Side-chain swaps in an antibody against a ribbon-helix-helix protein

The target was a ribbon-helix-helix domain-containing protein from Alphaproteobacteria: MVTDIPDTSTRIRKRSVTIAGHATSVSLEEAFWQALKNIAKSRGLSLNAQISEIDGARPETKPGNLSSAIRVFVLRNSAP

The starting antibody Fv, numbered sequentially along each chain, was: VH: QVQLVQSGAEVKKPGESVKVSCKASGYTFTDYLIHWVRQAPGQGLEWMGWIWPKNGNTQYNEKFKGRVTITADKSTSTAYMELSSLRSEDTAVYYCARMDDDVSYWGQGTTVTVSS VL: DIQMTQSPSSLSASVGDRVTITCKASQNISIFLAWYQQKPGKAPKLLISSASSLASGVPSRFSGSGSGTDFTLTISSLQPEDFATYFCQQYSTGARTFGQGTKVEIK

Predicted complex (target, then binder):
Amino acid sequence: MVTDIPDTSTRIRKRSVTIAGHATSVSLEEAFWQALKNIAKSRGLSLNAQISEIDGARPETKPGNLSSAIRVFVLRNSAP
Amino acid sequence: QVQLVQSGAEVKKPGESVKVSCKASGYTFTDYLIHWVRQAPGQGLEWMGWIWPKNGNTQYNEKFKGRVTITADKSTSTAYMELSSLRSEDTAVYYCARMDDDVSYWGQGTTVTVSS
Amino acid sequence: DIQMTQSPSSLSASVGDRVTITCKASQNISIFLAWYQQKPGKAPKLLISSASSLASGVPSRFSGSGSGTDFTLTISSLQPEDFATYFCQQYSTGARTFGQGTKVEIK
Repeated sequence: MVTDIPDTSTRIRKRSVTIAGHATSVSLEEAFWQALKNIAKSRGLSLNAQISEIDGARPETKPGNLSSAIRVFVLRNSAP
Repeated sequence: QVQLVQSGAEVKKPGESVKVSCKASGYTFTDYLIHWVRQAPGQGLEWMGWIWPKNGNTQYNEKFKGRVTITADKSTSTAYMELSSLRSEDTAVYYCARMDDDVSYWGQGTTVTVSS
Repeated sequence: DIQMTQSPSSLSASVGDRVTITCKASQNISIFLAWYQQKPGKAPKLLISSASSLASGVPSRFSGSGSGTDFTLTISSLQPEDFATYFCQQYSTGARTFGQGTKVEIK
């Protein structure tokens, strides 16, 4: 029997965040939003503070987008 | 609908301990940190620490030097703050709070009076 | 440990006045500063987060500015209900630090 229960974990959700005084739009899959929120809570940080830390840690000479940096951060900071 | 309801006022003597409760409702208790903040009469706000009820993880203000313990009971959606070795300087209103990026929710406050 | 210093400690003002309160952080906190209003016998109420973002239901006469170490709360035209104590709070790390507060009184 084929299940029709939708999996929303891969659904992209766009959120506005403020970084260095500028509103910036970030698009991530819902699973990545949830993982990022949990990492931030484990550190006592707000979601925006966590995202700002990730943004500030990017190499200035590598211009990859913020969404990609967040996904990599989540991968590196998730359980082994 | 988010509510934080705290236990009633306490009168204590120096050297005793106090344990204040904070019952949460209207949201998923394990999804958010609970902070504790105190305010002595006529004074400013002082952050004491937080707990993440999901796993019991905490961070404390170093000023309290191991005198504060924050716990949570997931089954009752209740956070607790215990302050030991009370001094008269610990007389204050104690608040629990949920402090999100763009909204905050505060308990009504619990007055703790420490007097000889 | 990050210290937050507010100025002034208190001020007297009349209805309609423009009021400015400053907050200085002992180190760079980026934009992770909130402003709270507290009236006697009440819990604090969030006014502004992320240095300049107005919380839901807060009147537009309140505004915040700054980044790094220097922050300002402005009330463009003081109203009777604005006589209260105001606190800044940093949240750039896991710990939270409040300023000492600024009491705004009727002149």

All structures and binding effects described here were predicted by computation, not measured at the bench.

With F to E at position 32 of VL, the binder was predicted to hold the target far less avidly. In CDR-L1, the phenylalanine had rested against target helix residues N48, A49 and S52. The variant could not be placed reliably, which suggested that, in this setting, a carboxylate could not make up for the lost ring.

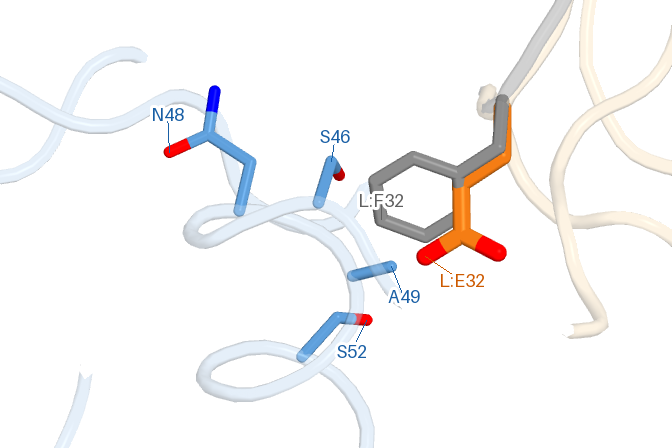
F to E at VL position 32 is overlaid on the earlier pose, with the old side chain gray, the new one orange, and target S46, N48, A49 and S52 blue. Each close-up shows one of several predicted models, with close polar atoms joined by dashes; a bond that most other predictions lack is treated as absent in the text.

In terms of predicted binding, W to Y at position 50 of VH made the binder inferior to the current lead, still the starting design. This CDR-H2 tryptophan had lain against target G44. Glycine leaves its backbone open to a broad ring, and tyrosine may have covered it less well, though no dependable pose confirmed this.

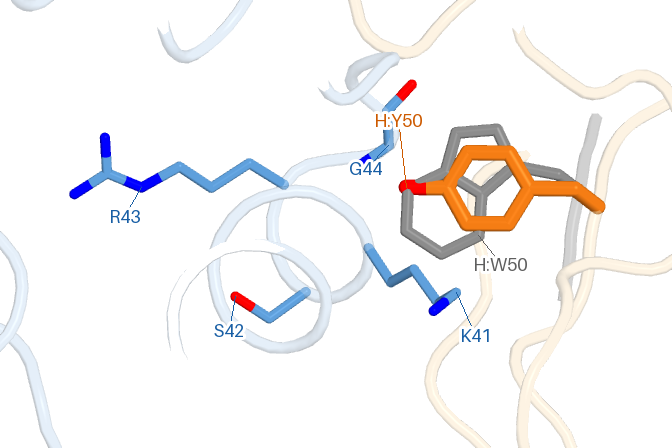
W to Y at VH position 50 is shown with target K41, S42, R43 and G44.

If tested, F to T at position 32 of VL was expected to come out far behind the current lead. The binding geometry became uncertain. Threonine was probably too short to replace the ring's contacts with target N48, A49 and S52.

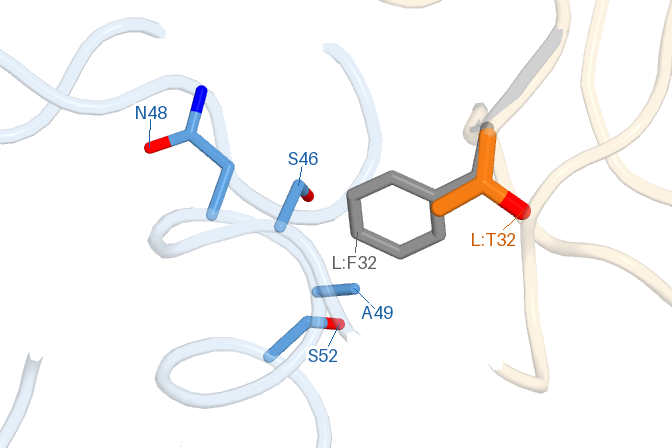
F to T at VL position 32 is overlaid on the earlier pose beside target S46, N48, A49 and S52.

Under D to L at position 31 and N to S at position 57 of VH, with S to T at position 30 of VL, the modelled interface became much weaker. VH D31 had hydrogen-bonded through its backbone to target K41, VH N57 had bonded to the backbone of target S42, and VL S30 had grazed target S52. No clear pose emerged, and no single swap could be blamed.

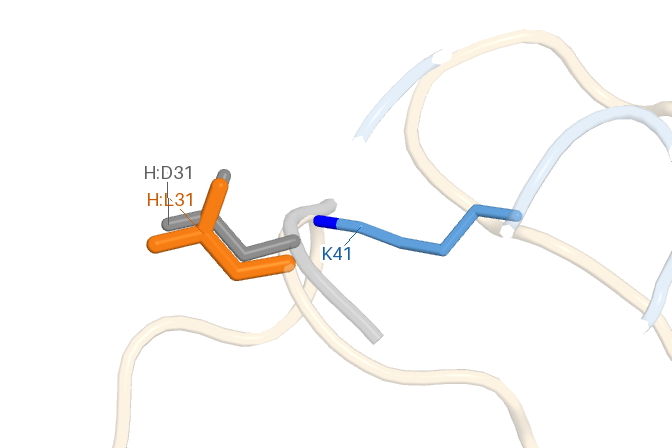
D to L at VH position 31 is overlaid on the earlier pose beside target K41.

When it came to D to G at position 31 and D to V at position 101 of VH, with Y to F at position 91 of VL, predicted binding got far worse. VH D101 in CDR-H3 had hydrogen-bonded to target S46 and the L47 backbone, while VL Y91 leaned on that same serine. Valine cannot make those side-chain bonds, a plausible cost, but the variant's placement was unresolved.

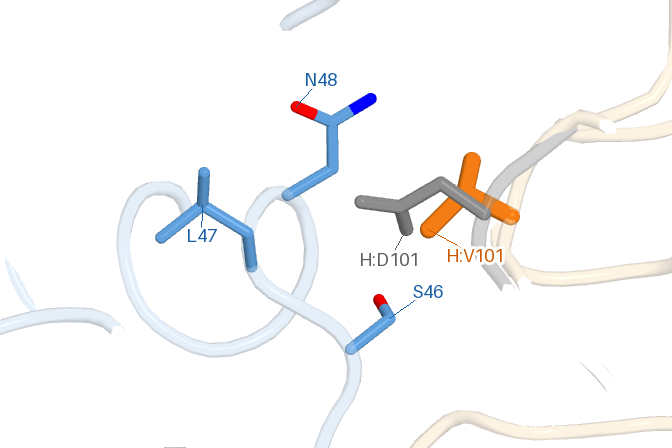
D to V at VH position 101 is overlaid on the earlier pose beside target S46, L47 and N48.

With S to F at position 30, Y to I at position 91 and S to H at position 92, all in VL, the binder was expected to bind far less avidly. The serines had only brushed target S52 and L45, respectively. Added bulk there, or losing the ring against target S46, might have mattered, but there was no trustworthy pose to consult.

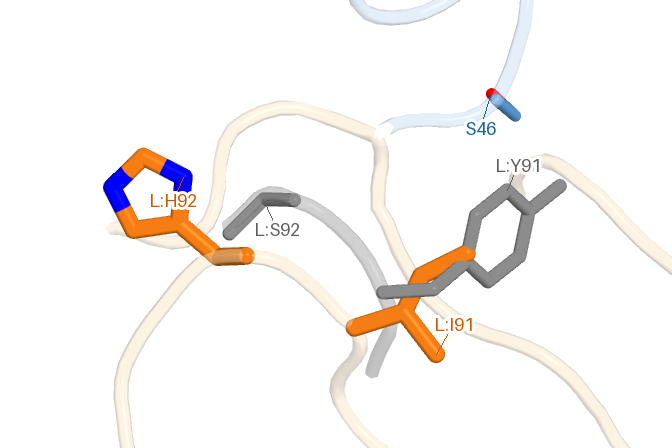
Y to I at VL position 91 and S to H at position 92 are overlaid on the earlier pose beside target S46.

For predicted binding, Y to D at position 32 of VH made the binder far superior to the current lead. The CDR-H1 tyrosine had scarcely reached target K41, whereas aspartate formed a salt bridge with it. VH D100 also bridged to that lysine and settled against target S46, and VH D101 gained a hydrogen bond to target N48. The bonds from VH D31 to target K41 and VH D101 to target L47 were lost, but pairing the positive lysine with two carboxylates apparently outweighed them. This swap was carried forward.

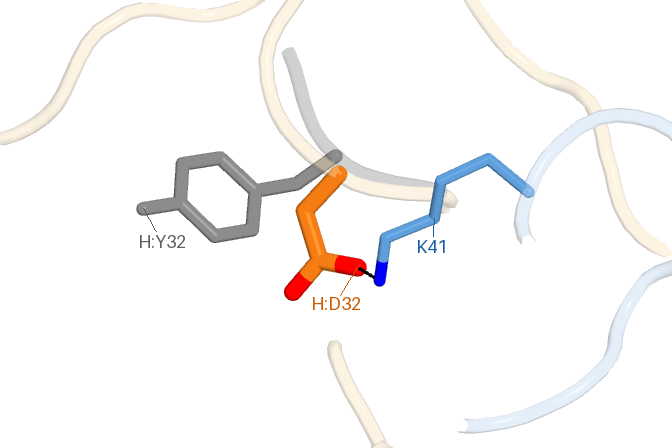
Y to D at VH position 32 is shown with target K41.

A variant with L to N at position 33 and N to S at position 57 of VH, plus S to N at position 30 of VL, was expected to come out ahead of the current lead. VH L33 had contacted target K41 and G44, and the asparagine stayed against the lysine while hydrogen-bonding to its backbone. VL N30 turned a glancing contact with target S52 into a hydrogen bond, while VH S57 gave up the bond to target S42. The new amides plausibly suited these polar partners, though neither was tried alone. All three swaps were kept.

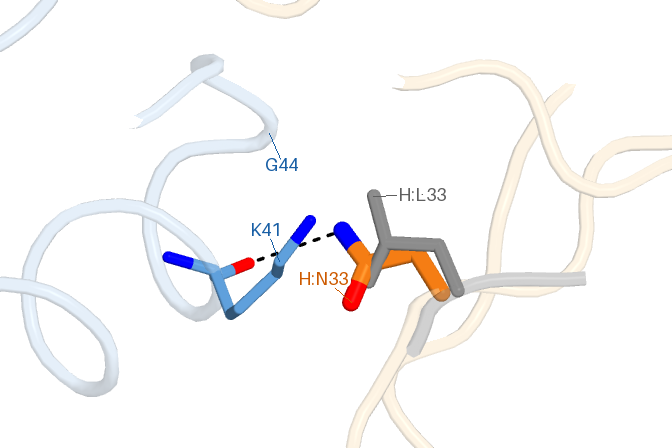
L to N at VH position 33 is shown with target K41 and G44.

Under N to W at position 55 of VH, the computed interface became weaker. Neither residue at this CDR-H2 position made lasting contact with the target, so the contacts did not explain the decline.

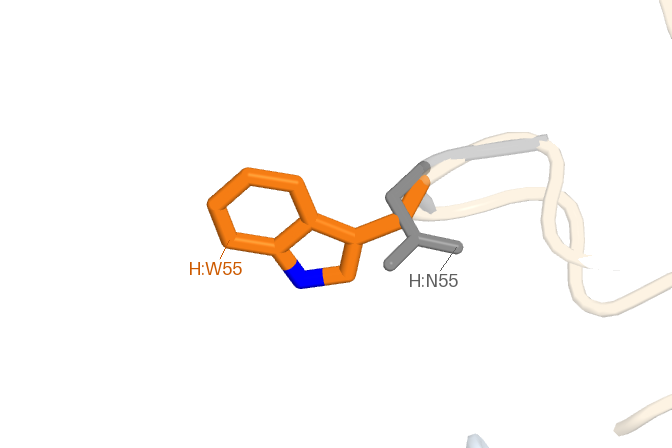
N to W at VH position 55 is shown with no target residue near enough to draw.

As for W to F at position 50, W to D at position 52 and K to D at position 54, all in VH, predicted binding got much worse. VH F50 still covered target R43 and G44, and VH position 54 remained peripheral. VH W52 had spanned target N38, K41 and S42, whereas the aspartate bridged to that lysine and hydrogen-bonded to the serine. Meanwhile VH D32 and D100 lost their salt bridges, suggesting that the new acid competed with them for one charge.

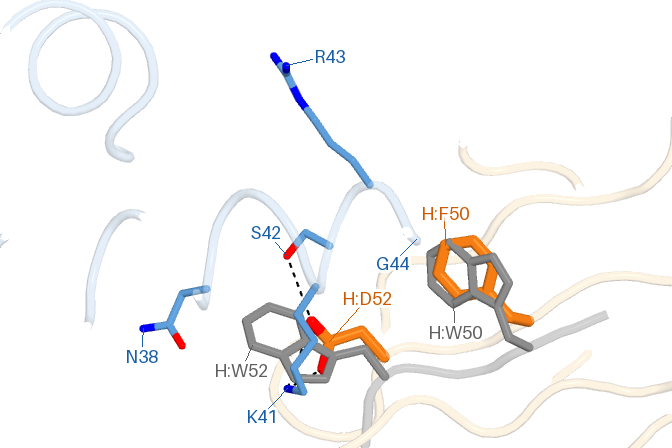
W to F at VH position 50 and W to D at position 52 are shown with target N38, K41, S42, R43 and G44.

With N to G at position 33 and K to R at position 54 of VH, plus F to M at position 32 of VL, the binder was predicted to bind much less avidly. These swaps removed the amide against target K41 and the ring against target N48, A49 and S52, and replaced a lysine skimming target N38. Without a reliable pose, the cause stayed open.

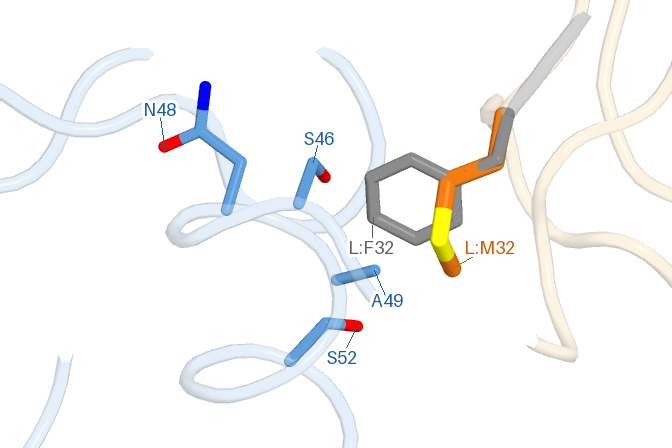
F to M at VL position 32 is overlaid on the earlier pose beside target S46, N48, A49 and S52.

In modelled binding, D to P at position 101 of VH left the binder far inferior to the current lead. Aspartate had hydrogen-bonded to target S46 and N48, but proline met target A79 in a shifted pose, and VL N30 lost its bond to target S52. Proline offers no polar side chain and may also have distorted CDR-H3.

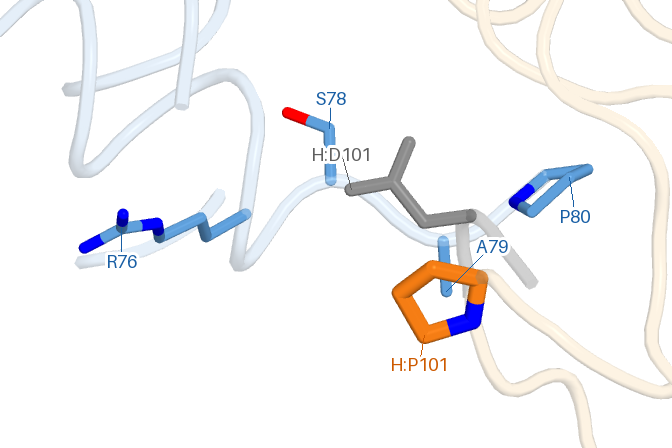
D to P at VH position 101 is shown with target R76, S78, A79 and P80, the old binder overlaid on the new pose.

If tested, Y to P at position 91 of VL was expected to fall far behind the current lead. The CDR-L3 tyrosine had pressed against target S46, while proline only grazed target G44 and L45, probably lacking the reach to fill that space.

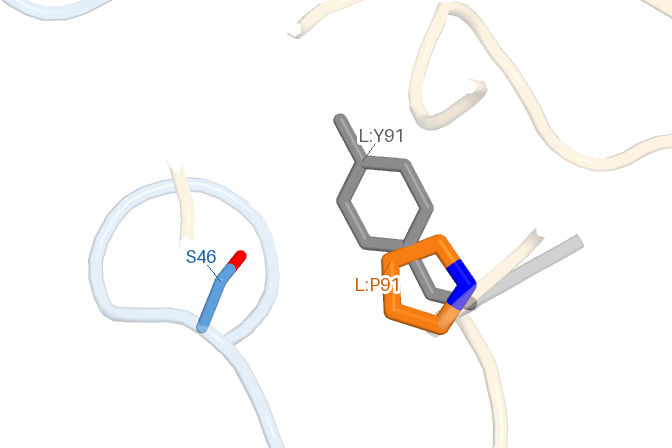
Y to P at VL position 91 is shown with target S46.

Under D to I at position 31 and D to Y at position 101 of VH, with R to Q at position 96 of VL, the predicted interface became far weaker. VH position 31 stayed marginal. In a shifted pose, VH Y101 lay against target L45 and S46, trading hydrogen bonds with target S46 and N48 for one to the G44 backbone. VL Q96 lost the arginine's bond to that backbone. The bulky tyrosine may have displaced the binder, though it was not tried alone.

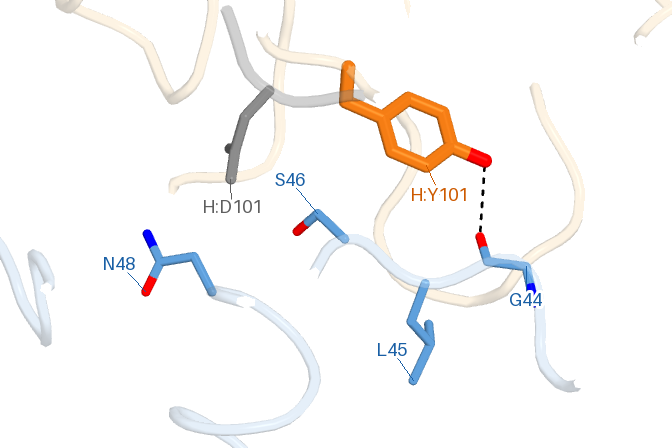
D to Y at VH position 101 is shown with target G44, L45, S46 and N48.

When it came to D to Y at position 100 of VH, with T to N at position 93 and R to Y at position 96 of VL, computed binding got worse. VL Y96 preserved the bond to the target G44 backbone, and VL position 93 stayed at the fringe. The likelier cost lay in VH, where position 100 lost its salt bridge to target K41 and D101 its bond to target N48.

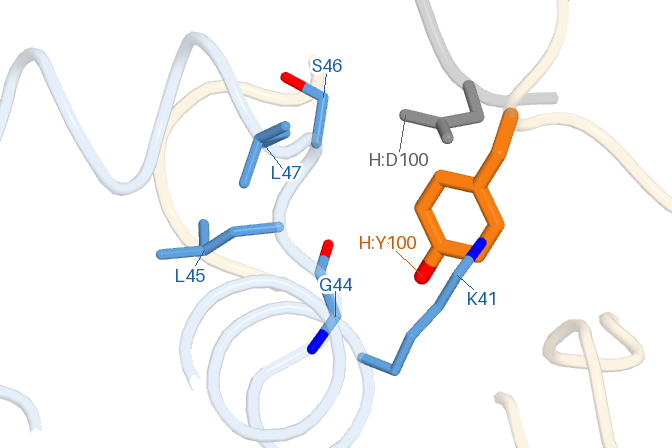
D to Y at VH position 100 is shown with target K41, G44, L45, S46 and L47.

With W to F at position 52 and N to W at position 55 of VH, plus F to E at position 32 of VL, the binder was predicted to bind more avidly. VH F52 kept the contacts with target N38, K41 and S42, and VH W55 now spread across target N38, I39, S42, A79 and P80. VL E32 stayed against target A49 and hydrogen-bonded to target S46 and N48, while VH D101 released that asparagine. Two of these swaps had been setbacks alone. Perhaps the smaller VH F52 made room for the new tryptophan, and the accumulated changes helped position the glutamate, but no variant isolated either effect. All three were kept.

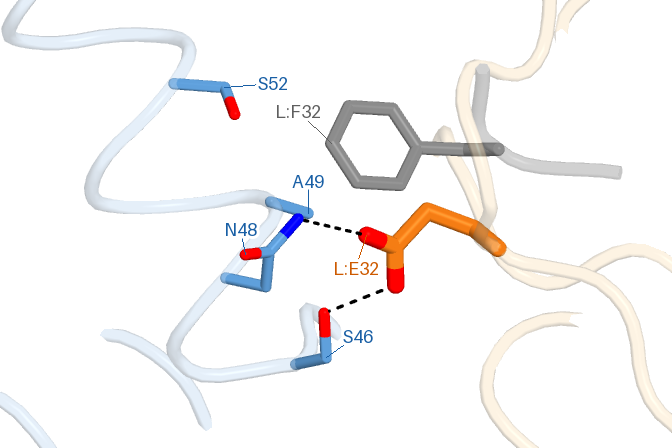
F to E at VL position 32 is shown with target S46, N48, A49 and S52.

That variant was the best overall, with a confidently modelled interface and far better predicted binding than the start. It carried VH D32, N33, F52, W55 and S57, and VL N30 and E32: VH: QVQLVQSGAEVKKPGESVKVSCKASGYTFTDDNIHWVRQAPGQGLEWMGWIFPKWGSTQYNEKFKGRVTITADKSTSTAYMELSSLRSEDTAVYYCARMDDDVSYWGQGTTVTVSS VL: DIQMTQSPSSLSASVGDRVTITCKASQNINIELAWYQQKPGKAPKLLISSASSLASGVPSRFSGSGSGTDFTLTISSLQPEDFATYFCQQYSTGARTFGQGTKVEIK

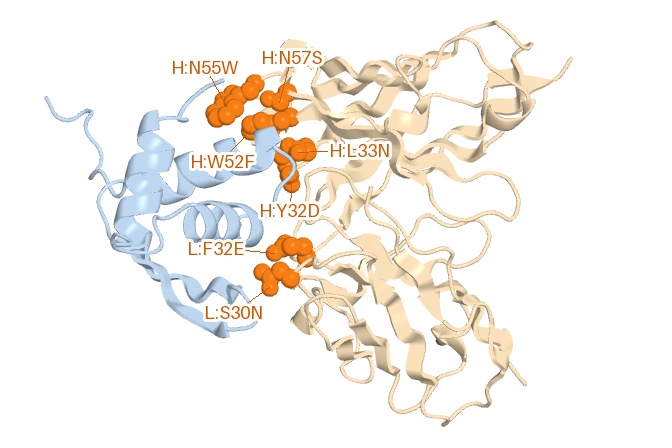
The final complex shows the target in pale blue and the binder in pale orange, with side chains that differ from the start as orange spheres.

The predictions favored meeting target K41 with an acid at VH position 32, the only improvement traced to one swap, supported by VH N33 and probably D100. They favored aromatic cover along target N38 to G44, from VH W50 and the pairing of VH F52 with W55. Around target S46 and N48, they preferred the ring of VL Y91 and aspartate at VH position 101, although the latter was not among the final model's main contacts. At the edge, VL N30 ended up bonded to the backbone of target T18, with VL I31 resting on that residue.

They disfavored proline at VH position 101 or VL position 91, and combinations that removed a CDR-H3 acid or crowded more acids around target K41. VH W55 and VL E32 were favored only in company, so a swap's predicted value depended on the design around it.